# Side-chain swaps in a nanobody against a GIY-YIG domain-containing protein

The target was a GIY-YIG domain-containing protein, or one domain of it: MERCGCVYILTNHTHTVLYIGVTSDLYFRIVEHKEKEHPNSFTAKYNCNRLVYYEQFDSIEEAIAKEKQLKNWRRAWKINLTNQSNPNWDDLFNTIE

The starting binder was a 122-residue nanobody: EVQVVESGGGLVQPGGSLRLSCAASGFTVPFSTLLVGWYRQAPGNQHERVAIIDPRGRTKYPDSVKGRFTISRDNAKNTGYLQMNSLKSEDTAVYYCATLRLRASAGAEKYWGQGTQVTVSS

Predicted structure:
């Protein structure tokens, strides 16, 4: 079932900006960020289109709760989270099923 | 030179159907590696994406057209299609096809067609 929710982290190519998002459709949400479908958005303005972390939940409500948790975290803690699963900070877009 | 050309627009009664075509040519990569999207714009509004299909055949539609519109592709003909059923007056717009080439960290290259008018009117 792919109607679960996902929390994700985007970054720019120098890894200096982090963006936390939540969605029920990760693949096409990242396509939207990469194409800058919303040109006045934060991610379009800062070229945050590299997917460096994502986590899937059984429900969108759980994903929203996680997103709120991550938005309250210090930057260093978000970096640590990313480093644990993606130490090379590769763009994970092509890993989305 | 990359070209994207839409066809199949016209005047149709509410409840009717139209099939739009999107012919693409001039790319330096195979059409099968591109995403194809259909967008529409009514006067005074921003573009709205109404369908998108990726190289693996995954599709997405907004709620406003889900169940009524179907995107498809024929990679052998370098052509995308939009089947529009159960048309409503609010579907009246200029419909645009775009092809997207996703680049690693650089985002996407998007190539637009010129648009084809769809008018739903009794």
């Amino acid at each position: 079932m792919e109607r679960c929710g996902c929390v994700y982290i985007l970054t720019n190519h120098t890894h200096t900006v982090l963006y936390i998002g939540v969605t029920s459709d990760l693949y096409f949400r990242i396509v939207e960020h990469k194409e800058k479908e919303h040109p006045n958005s934060f991610t379009a303005k800062y070229n945050c289109n590299r997917l460096v972390y994502y986590e899937q939940f059984d429900s969108i409500e759980e994903a929203i709760a996680k997103e709120k948790q991550l938005k309250n975290w210090r930057r260093a803690w978000k970096i640590n989270l990313t480093n644990q699963s993606n130490p090379n900070w590769d763009d994970l877009f092509n890993t989305i099923e | 030179e990359v070209q994207v050309v839409e066809s199949g627009g016209g005047l149709v009664q509410p409840g009717g159907s139209l099939r739009l075509s999107c012919a693409a040519s001039g790319f330096t990569v195979p059409f099968s590696t591109l995403l194809v999207g259909w967008y529409r714009q009514a006067p005074g509004n921003q573009h709205e994406r109404v369908a998108i299909i990726d190289p693996r055949g995954r599709t997405k539609y907004p709620d406003s057209v889900k169940g009524r519109f179907t995107i498809s592709r024929d990679n052998a003909k370098n052509t995308g299609y939009l089947q529009m059923n159960s048309l409503k007056s609010e579907d009246t717009a200029v419909y645009y096809c775009a092809t997207l080439r996703l680049r690693a960290s650089a985002g996407a290259e998007k190539y637009w067609g010129q648009g084809t008018q769809v008018t739903v009117s009794s």

The site centred on a target helix bearing Y27, F28, V31, E32, K34 and E35, with D25 in the preceding loop and F93 on another helix. The binder's CDR2 met target D25, Y27 and F28, CDR1 touched V31, and CDR3 reached K34, E35 and F93. Binder framework residues Y39 and R49 also engaged target E35.

All structures and binding effects here are model predictions, and experiments might show otherwise. Numbering is sequential along each chain and follows no antibody scheme. Each mutant was compared with its parent, the best design up to that point.

## D54V+T59I

Predicted affinity decreased with D54V+T59I. In the parent's CDR2, D54 lay against target Y27 and hydrogen-bonded to it, while T59 only grazed target F28. A branched, nonpolar valine may fit poorly beside that tyrosine, but the mutant could not be placed reliably, and neither swap was tested alone.

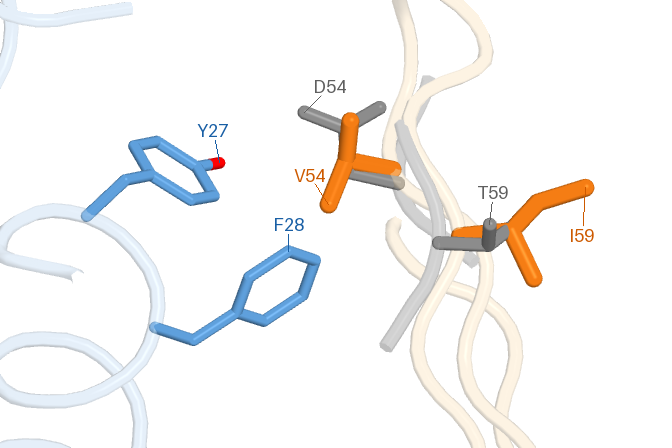
D54V+T59I near target Y27 and F28, with old side chains in gray, new ones in orange and target residues in blue. Each close-up shows one of several predicted models, with close polar atoms joined by dashes; some don't hold up in repeat predictions, and the text doesn't count them.

## D54T+R103K+K110D

The D54T+R103K+K110D mutant had weaker predicted binding, and its position on the target was uncertain. Threonine put another branched side chain beside target Y27, while binder R103 had only brushed target K34. Binder K110 had formed a salt bridge with target E35, so aspartate there plausibly turned attraction into repulsion.

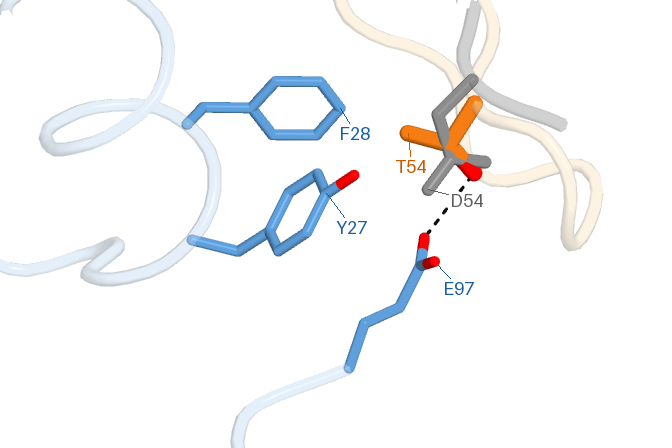
D54T with target Y27, F28 and E97.

## D54L+L100N+R103D

With D54L+L100N+R103D, predicted affinity fell sharply, and no dependable complex emerged. Besides replacing the partner of target Y27, the swaps made binder position 103 acidic and removed the leucine that had rested on target E35. Glutamate has a nonpolar stem, which asparagine may cover less well than leucine.

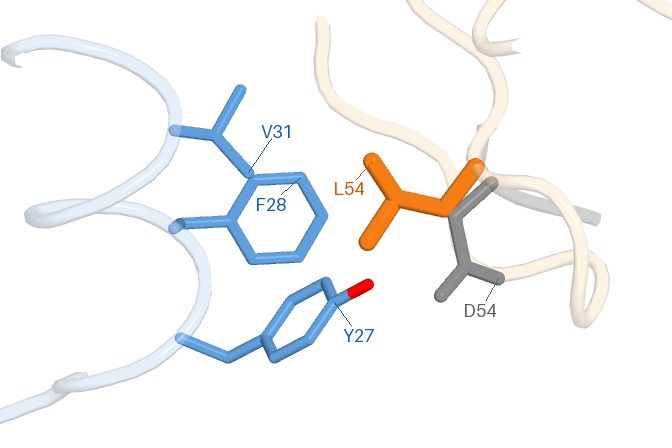
D54L with target Y27, F28 and V31.

## T59M+L100K+S105D

T59M+L100K+S105D weakened predicted binding. Binder T59 and S105 had been marginal contacts of target F28 and R50, respectively, whereas L100 lay on target E35. Lysine might seem a natural partner for that glutamate, but binder R49 and K110 already paired with it, so more positive charge may have been unwelcome. The mutant's geometry was too uncertain to confirm this.

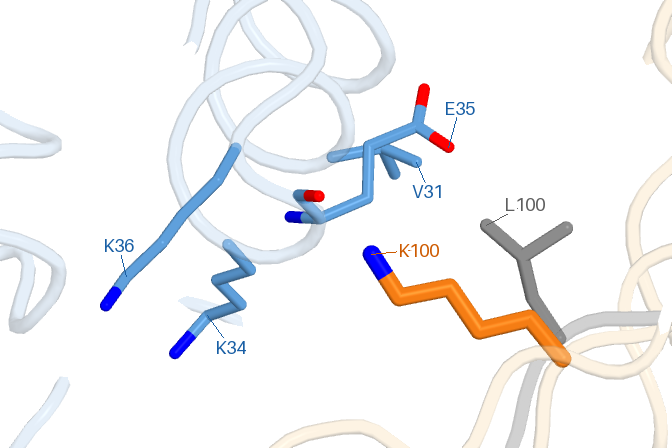
L100K laid onto the parent's pose, with target V31, K34, E35 and K36.

## I52L+L100F+L102F

Predicted affinity was essentially unchanged by I52L+L100F+L102F, and the starting design remained the parent. Binder L52 still touched target F28, and F100 still covered target E35. At binder position 102, phenylalanine kept leucine's contact with target F93 and extended to V31, K34 and E35. These hydrophobic exchanges were tolerated together, but the wider contact brought no net benefit.

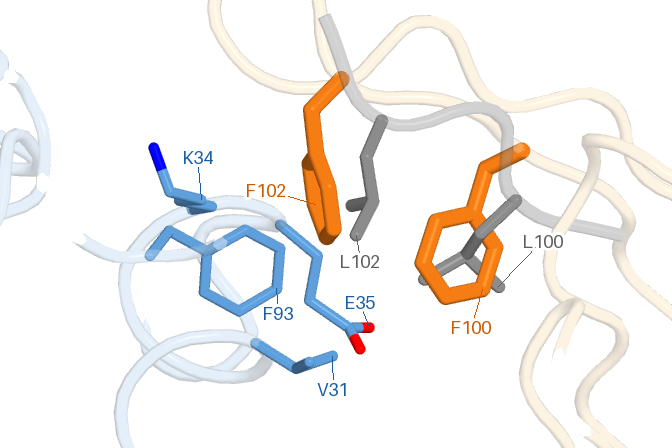
L102F and L100F with target V31, K34, E35 and F93.

## L35F+T59V+G107P

L35F+T59V+G107P increased predicted affinity, and this mutant became the parent. In CDR1, L35 had touched only target V31, whereas F35 also reached Y27. Binder V59 stayed at the fringe of target F28, and P107 made no lasting contact.

Fuller coverage of the helix by an aromatic ring is the likeliest explanation, although the swaps were not separated. The gain came even though binder A108 lost its backbone hydrogen bond to target K34, and both A108 and K110 lost close packing against target E35.

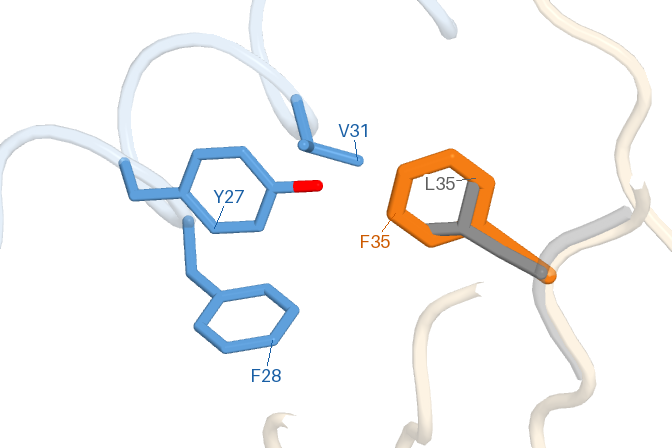
L35F with target Y27, F28 and V31.

## T28P+D54S+L100I

The T28P+D54S+L100I mutant roughly matched its parent in predicted binding and was not kept. Binder position 28 stayed out of the interface, I100 preserved the contact with target E35, and A108 settled back against that glutamate. Binder S54 still touched target Y27 but no longer hydrogen-bonded to it. That bond thus appeared dispensable here, and the earlier losses involving position 54 may have reflected side-chain shape or the accompanying swaps.

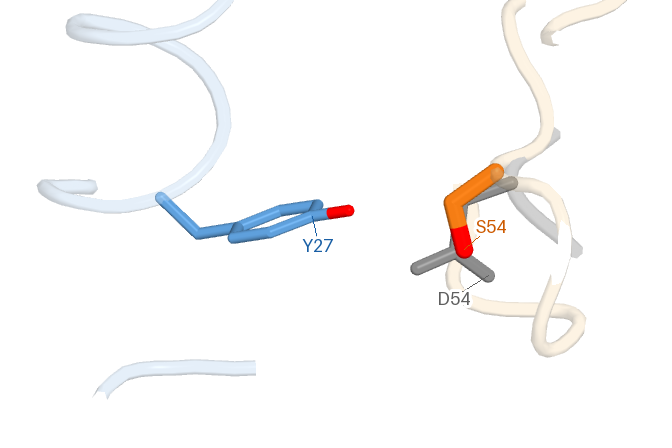
D54S beside target Y27.

## I52W+R58M+A108Q

Predicted binding was much weaker for I52W+R58M+A108Q, which had no well-defined placement. In the parent, I52 and R58 shared target F28, R58 also covered Y27, and A108 skimmed target K34 and E35. Tryptophan and glutamine may have crowded these places, while methionine removed a positive charge suited to aromatic rings.

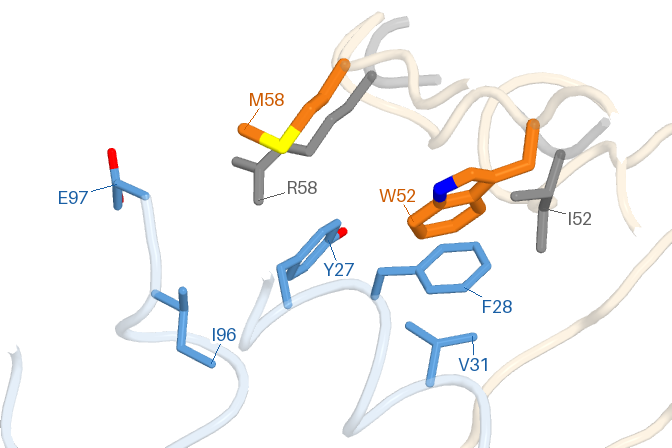
R58M and I52W with target Y27, F28, V31, I96 and E97.

## R58Y+L102W

R58Y+L102W caused a large decrease in predicted affinity. Binder R58 had lain across target Y27 and F28, and L102 against target K34 and F93. Bulky, rigid rings may have been unable to follow those surfaces, though the new contacts could not be established.

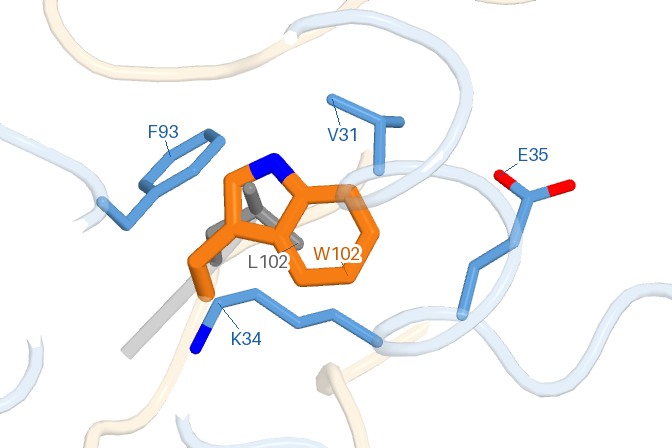
L102W with target V31, K34, E35 and F93.

## R58E+L102D

For R58E+L102D, predicted binding was far weaker, with no trustworthy arrangement of the complex. The same binder positions now offered carboxylates to target Y27, F28 and F93. Acidic groups are costly to remove from water and pair poorly with aromatic faces, which probably outweighed any attraction to target K34.

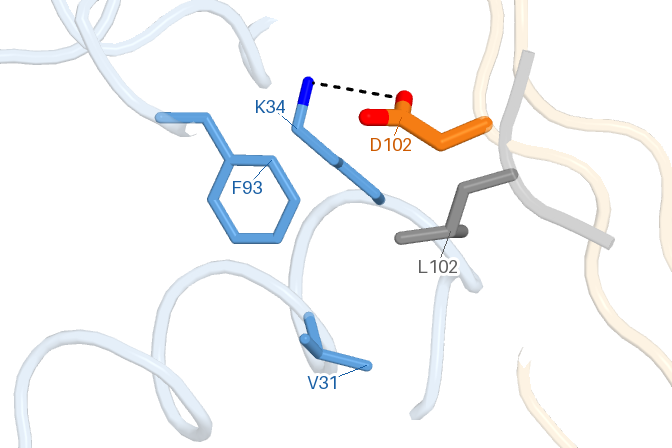
L102D with target V31, K34 and F93.

## L102V+A108K

L102V+A108K lowered predicted affinity steeply and left the binding mode unresolved. Valine shortened the side chain facing target K34 and F93, while lysine replaced a small residue close to target K34 and E35. Lost packing at binder position 102 or crowding at 108 could each account for the result, and this mutant alone could not distinguish them.

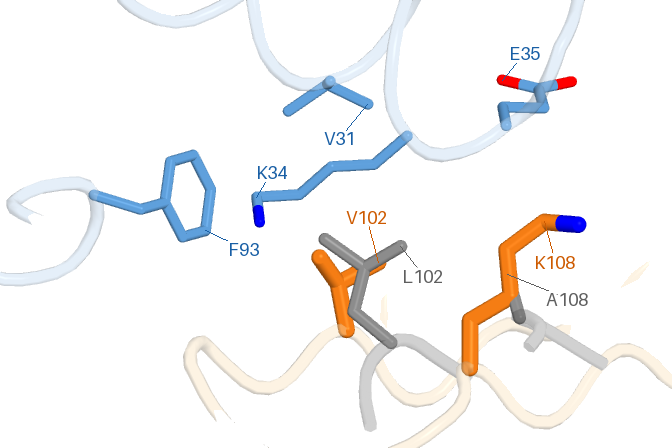
L102V+A108K with target V31, K34, E35 and F93.

## R58Y+A108R

The R58Y+A108R mutant was predicted to bind much more weakly, and it could not be positioned with confidence. Tyrosine removed the flexible cation over target Y27 and F28. Arginine at binder position 108 could in principle have paired with target E35, but there may have been too little room so near the helix.

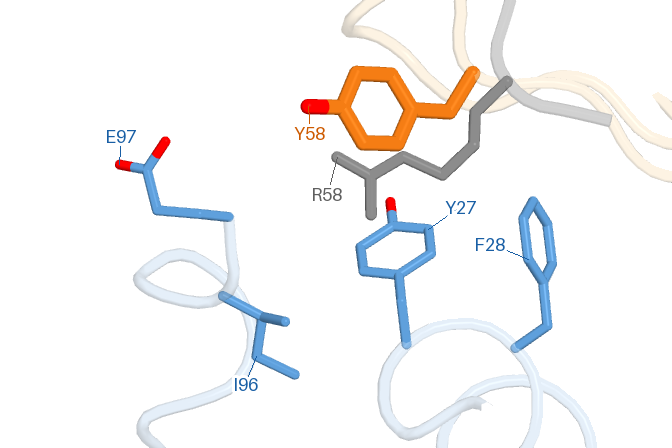
R58Y with target Y27, F28, I96 and E97.

## L102H+A104L

Predicted affinity dropped markedly with L102H+A104L. Histidine brought a polar ring to where binder L102 had met target K34 and F93, and leucine enlarged a residue that had scarcely reached target R50. A poorer hydrophobic match to F93 is plausible, but there was no reliable structure to show it.

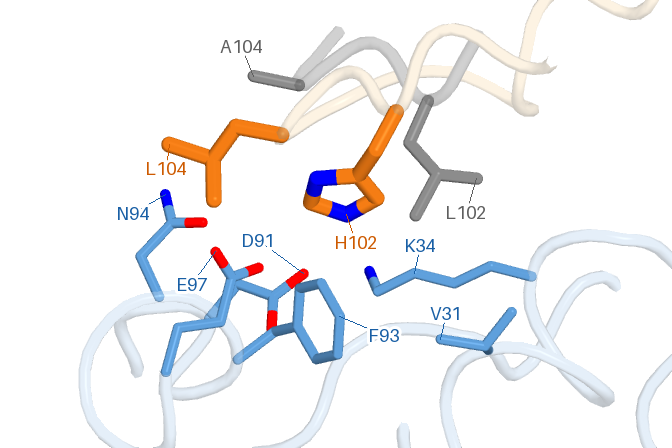
L102H+A104L with target V31, K34, D91, F93, N94 and E97.

## R58W+K110Y

R58W+K110Y made predicted binding far weaker. Binder W58 retained the contacts with target Y27 and F28 and added E97. Binder Y110 rested on target E35, but the salt bridges that K110 had made with E35 and E37 were gone. Both new rings found surface to cover, so the loss of positive charge against an acidic part of the target is the more likely cause.

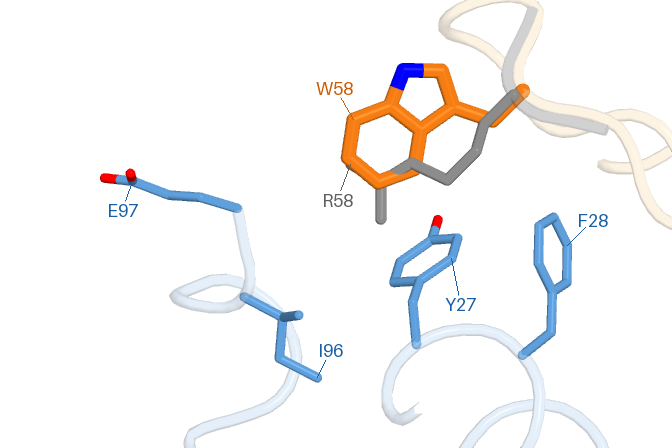
R58W with target Y27, F28, I96 and E97.

## V59Y+L102Y

With V59Y+L102Y, predicted affinity decreased, leaving the L35F+T59V+G107P mutant as the parent. Binder position 59 remained peripheral to target F28. Binder Y102 kept the contact with target K34 but lost F93. Since phenylalanine had been tolerated here in another combination, the added hydroxyl may have disfavoured this nonpolar spot.

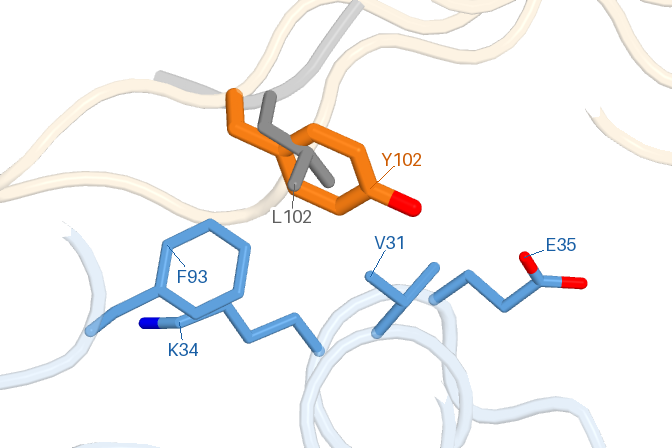
L102Y with target V31, K34, E35 and F93.

## K60N+L102V

Predicted binding was stronger with K60N+L102V, and both swaps were carried forward. Binder N60 replaced a salt bridge to target D25 with a hydrogen bond and stayed against F28. Binder V102 held target F93 while exchanging K34 for V31. Elsewhere in the binder, R103 gained a backbone hydrogen bond to target K34, and A104 met target D91. Binder R49 lost its salt bridge with target E32 but gained a backbone hydrogen bond to E37.

The smaller valine may have let CDR3 sit closer, although its share cannot be separated from that of K60N. Its presence here also points to A108K as the likelier liability in L102V+A108K.

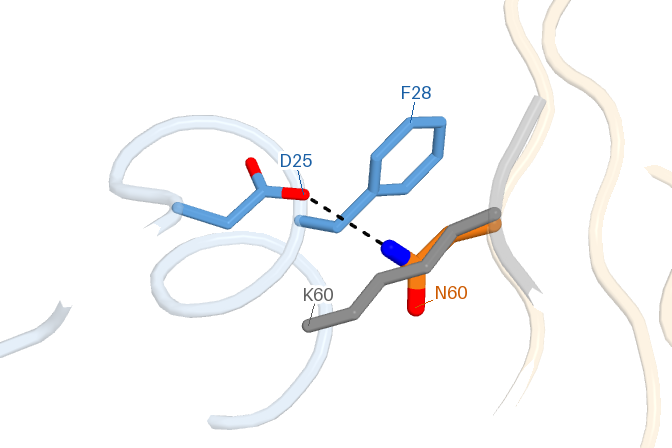
K60N with target D25 and F28.

## R58K+N60D

R58K+N60D left predicted affinity about level, so the parent was retained. Binder K58 covered target Y27 and F28 as arginine had, trading a hydrogen bond to Y27 for one to the backbone of target E97. Binder D60 stayed on F28 but put a negative charge near target D25, while binder Y39 gained packing against target E35. The result was consistent with a preference for a long cation at position 58, and any repulsion at 60 was apparently small or offset.

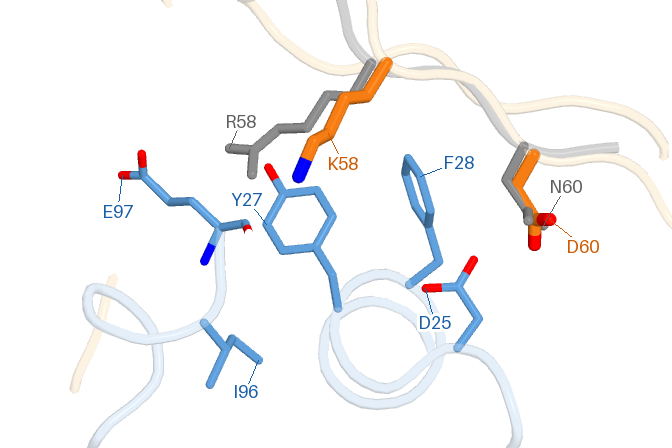
R58K+N60D with target D25, Y27, F28, I96 and E97.

## A106S+P107D

A106S+P107D raised predicted affinity and gave a new parent. Binder S106 kept the backbone hydrogen bond to target K34 that alanine had made. Whereas P107 had hardly touched the target, D107 formed salt bridges with target K36 and R50 and a hydrogen bond with N49. Binder Y39 also closed against target E35. The aspartate's match to this basic patch probably drove the gain, though it was not tested without A106S.

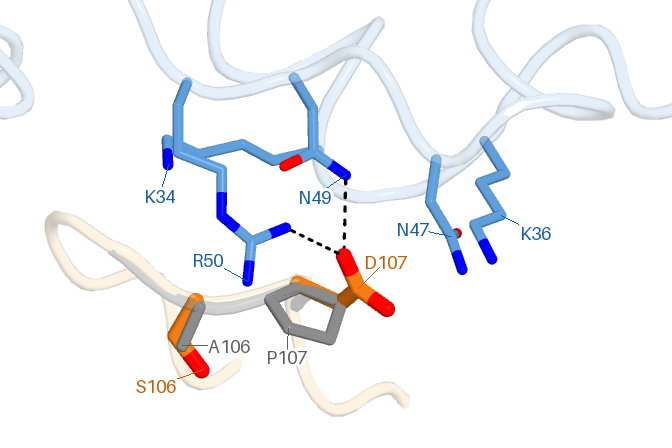
P107D and A106S with target K34, K36, N47, N49 and R50.

## F35V+A104Y+A108W

F35V+A104Y+A108W greatly weakened predicted binding and was not kept. In the parent, F35 spanned target Y27 and V31, A104 touched target D91, and A108 nestled against target K34 and E35, with a hydrogen bond between its backbone and that of K34. Valine may have uncovered the helix while the large rings pushed CDR3 away, but the mutant's own contacts remained uncertain.

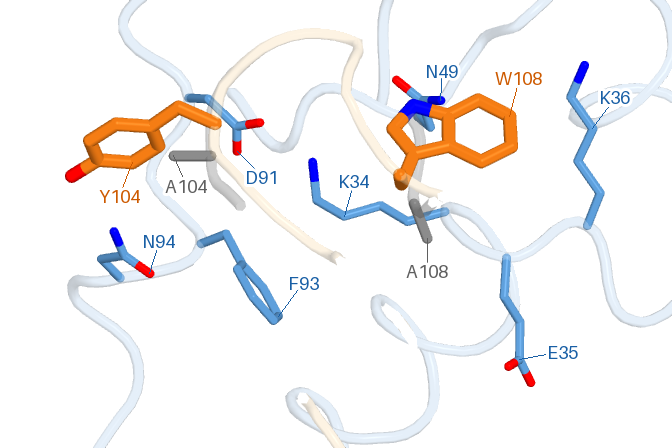
A108W and A104Y with target K34, E35, K36, N49, D91, F93 and N94.

## L35F+T59V+K60N+L102V+A106S+G107D

The best design overall accumulated L35F+T59V+G107P, K60N+L102V and A106S+P107D, with aspartate superseding proline at position 107. Its complex was modelled with confidence, and its predicted binding was far stronger than that of the starting nanobody.

Its sequence was: EVQVVESGGGLVQPGGSLRLSCAASGFTVPFSTLFVGWYRQAPGNQHERVAIIDPRGRVNYPDSVKGRFTISRDNAKNTGYLQMNSLKSEDTAVYYCATLRVRASSDAEKYWGQGTQVTVSS

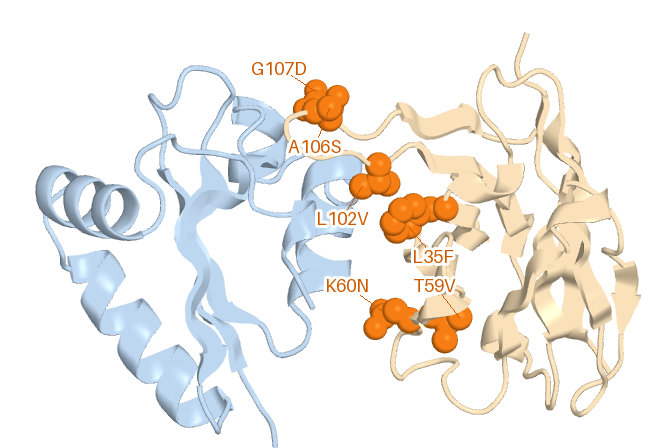
The final complex, with the target in pale blue, the binder in pale orange and side chains that differ from the start as orange spheres.

## What the target wants from a binder

Because every mutant combined swaps, preferences at single positions are inferences. Over target Y27, F28 and V31, the predictions favoured phenylalanine at binder position 35, an aliphatic residue at 52, and arginine or lysine at 58. Aspartate or serine was acceptable at 54, and asparagine at 60 supplied a hydrogen bond to target D25. Binder position 100 suited a hydrophobic residue over target E35, and 102 a nonpolar one against target F93, valine in the best design.

Around this core, the predictions favoured matched charges. Binder R49 and K110, supported by hydrogen bonds from Y39 and H47, engaged the acidic patch of target E35 and E37, while binder D107 faced target K36 and R50. The CDR3 backbone bonded to target K34, R50 and D91, a close approach that seemed to call for small residues at binder positions 104 and 108.

The changes to avoid were those that accompanied weaker predicted binding: enlarging binder A104 or A108, removing the positive charge at 58 or 110, placing valine, threonine or leucine at 54, making 100 polar, and making 102 polar or very large.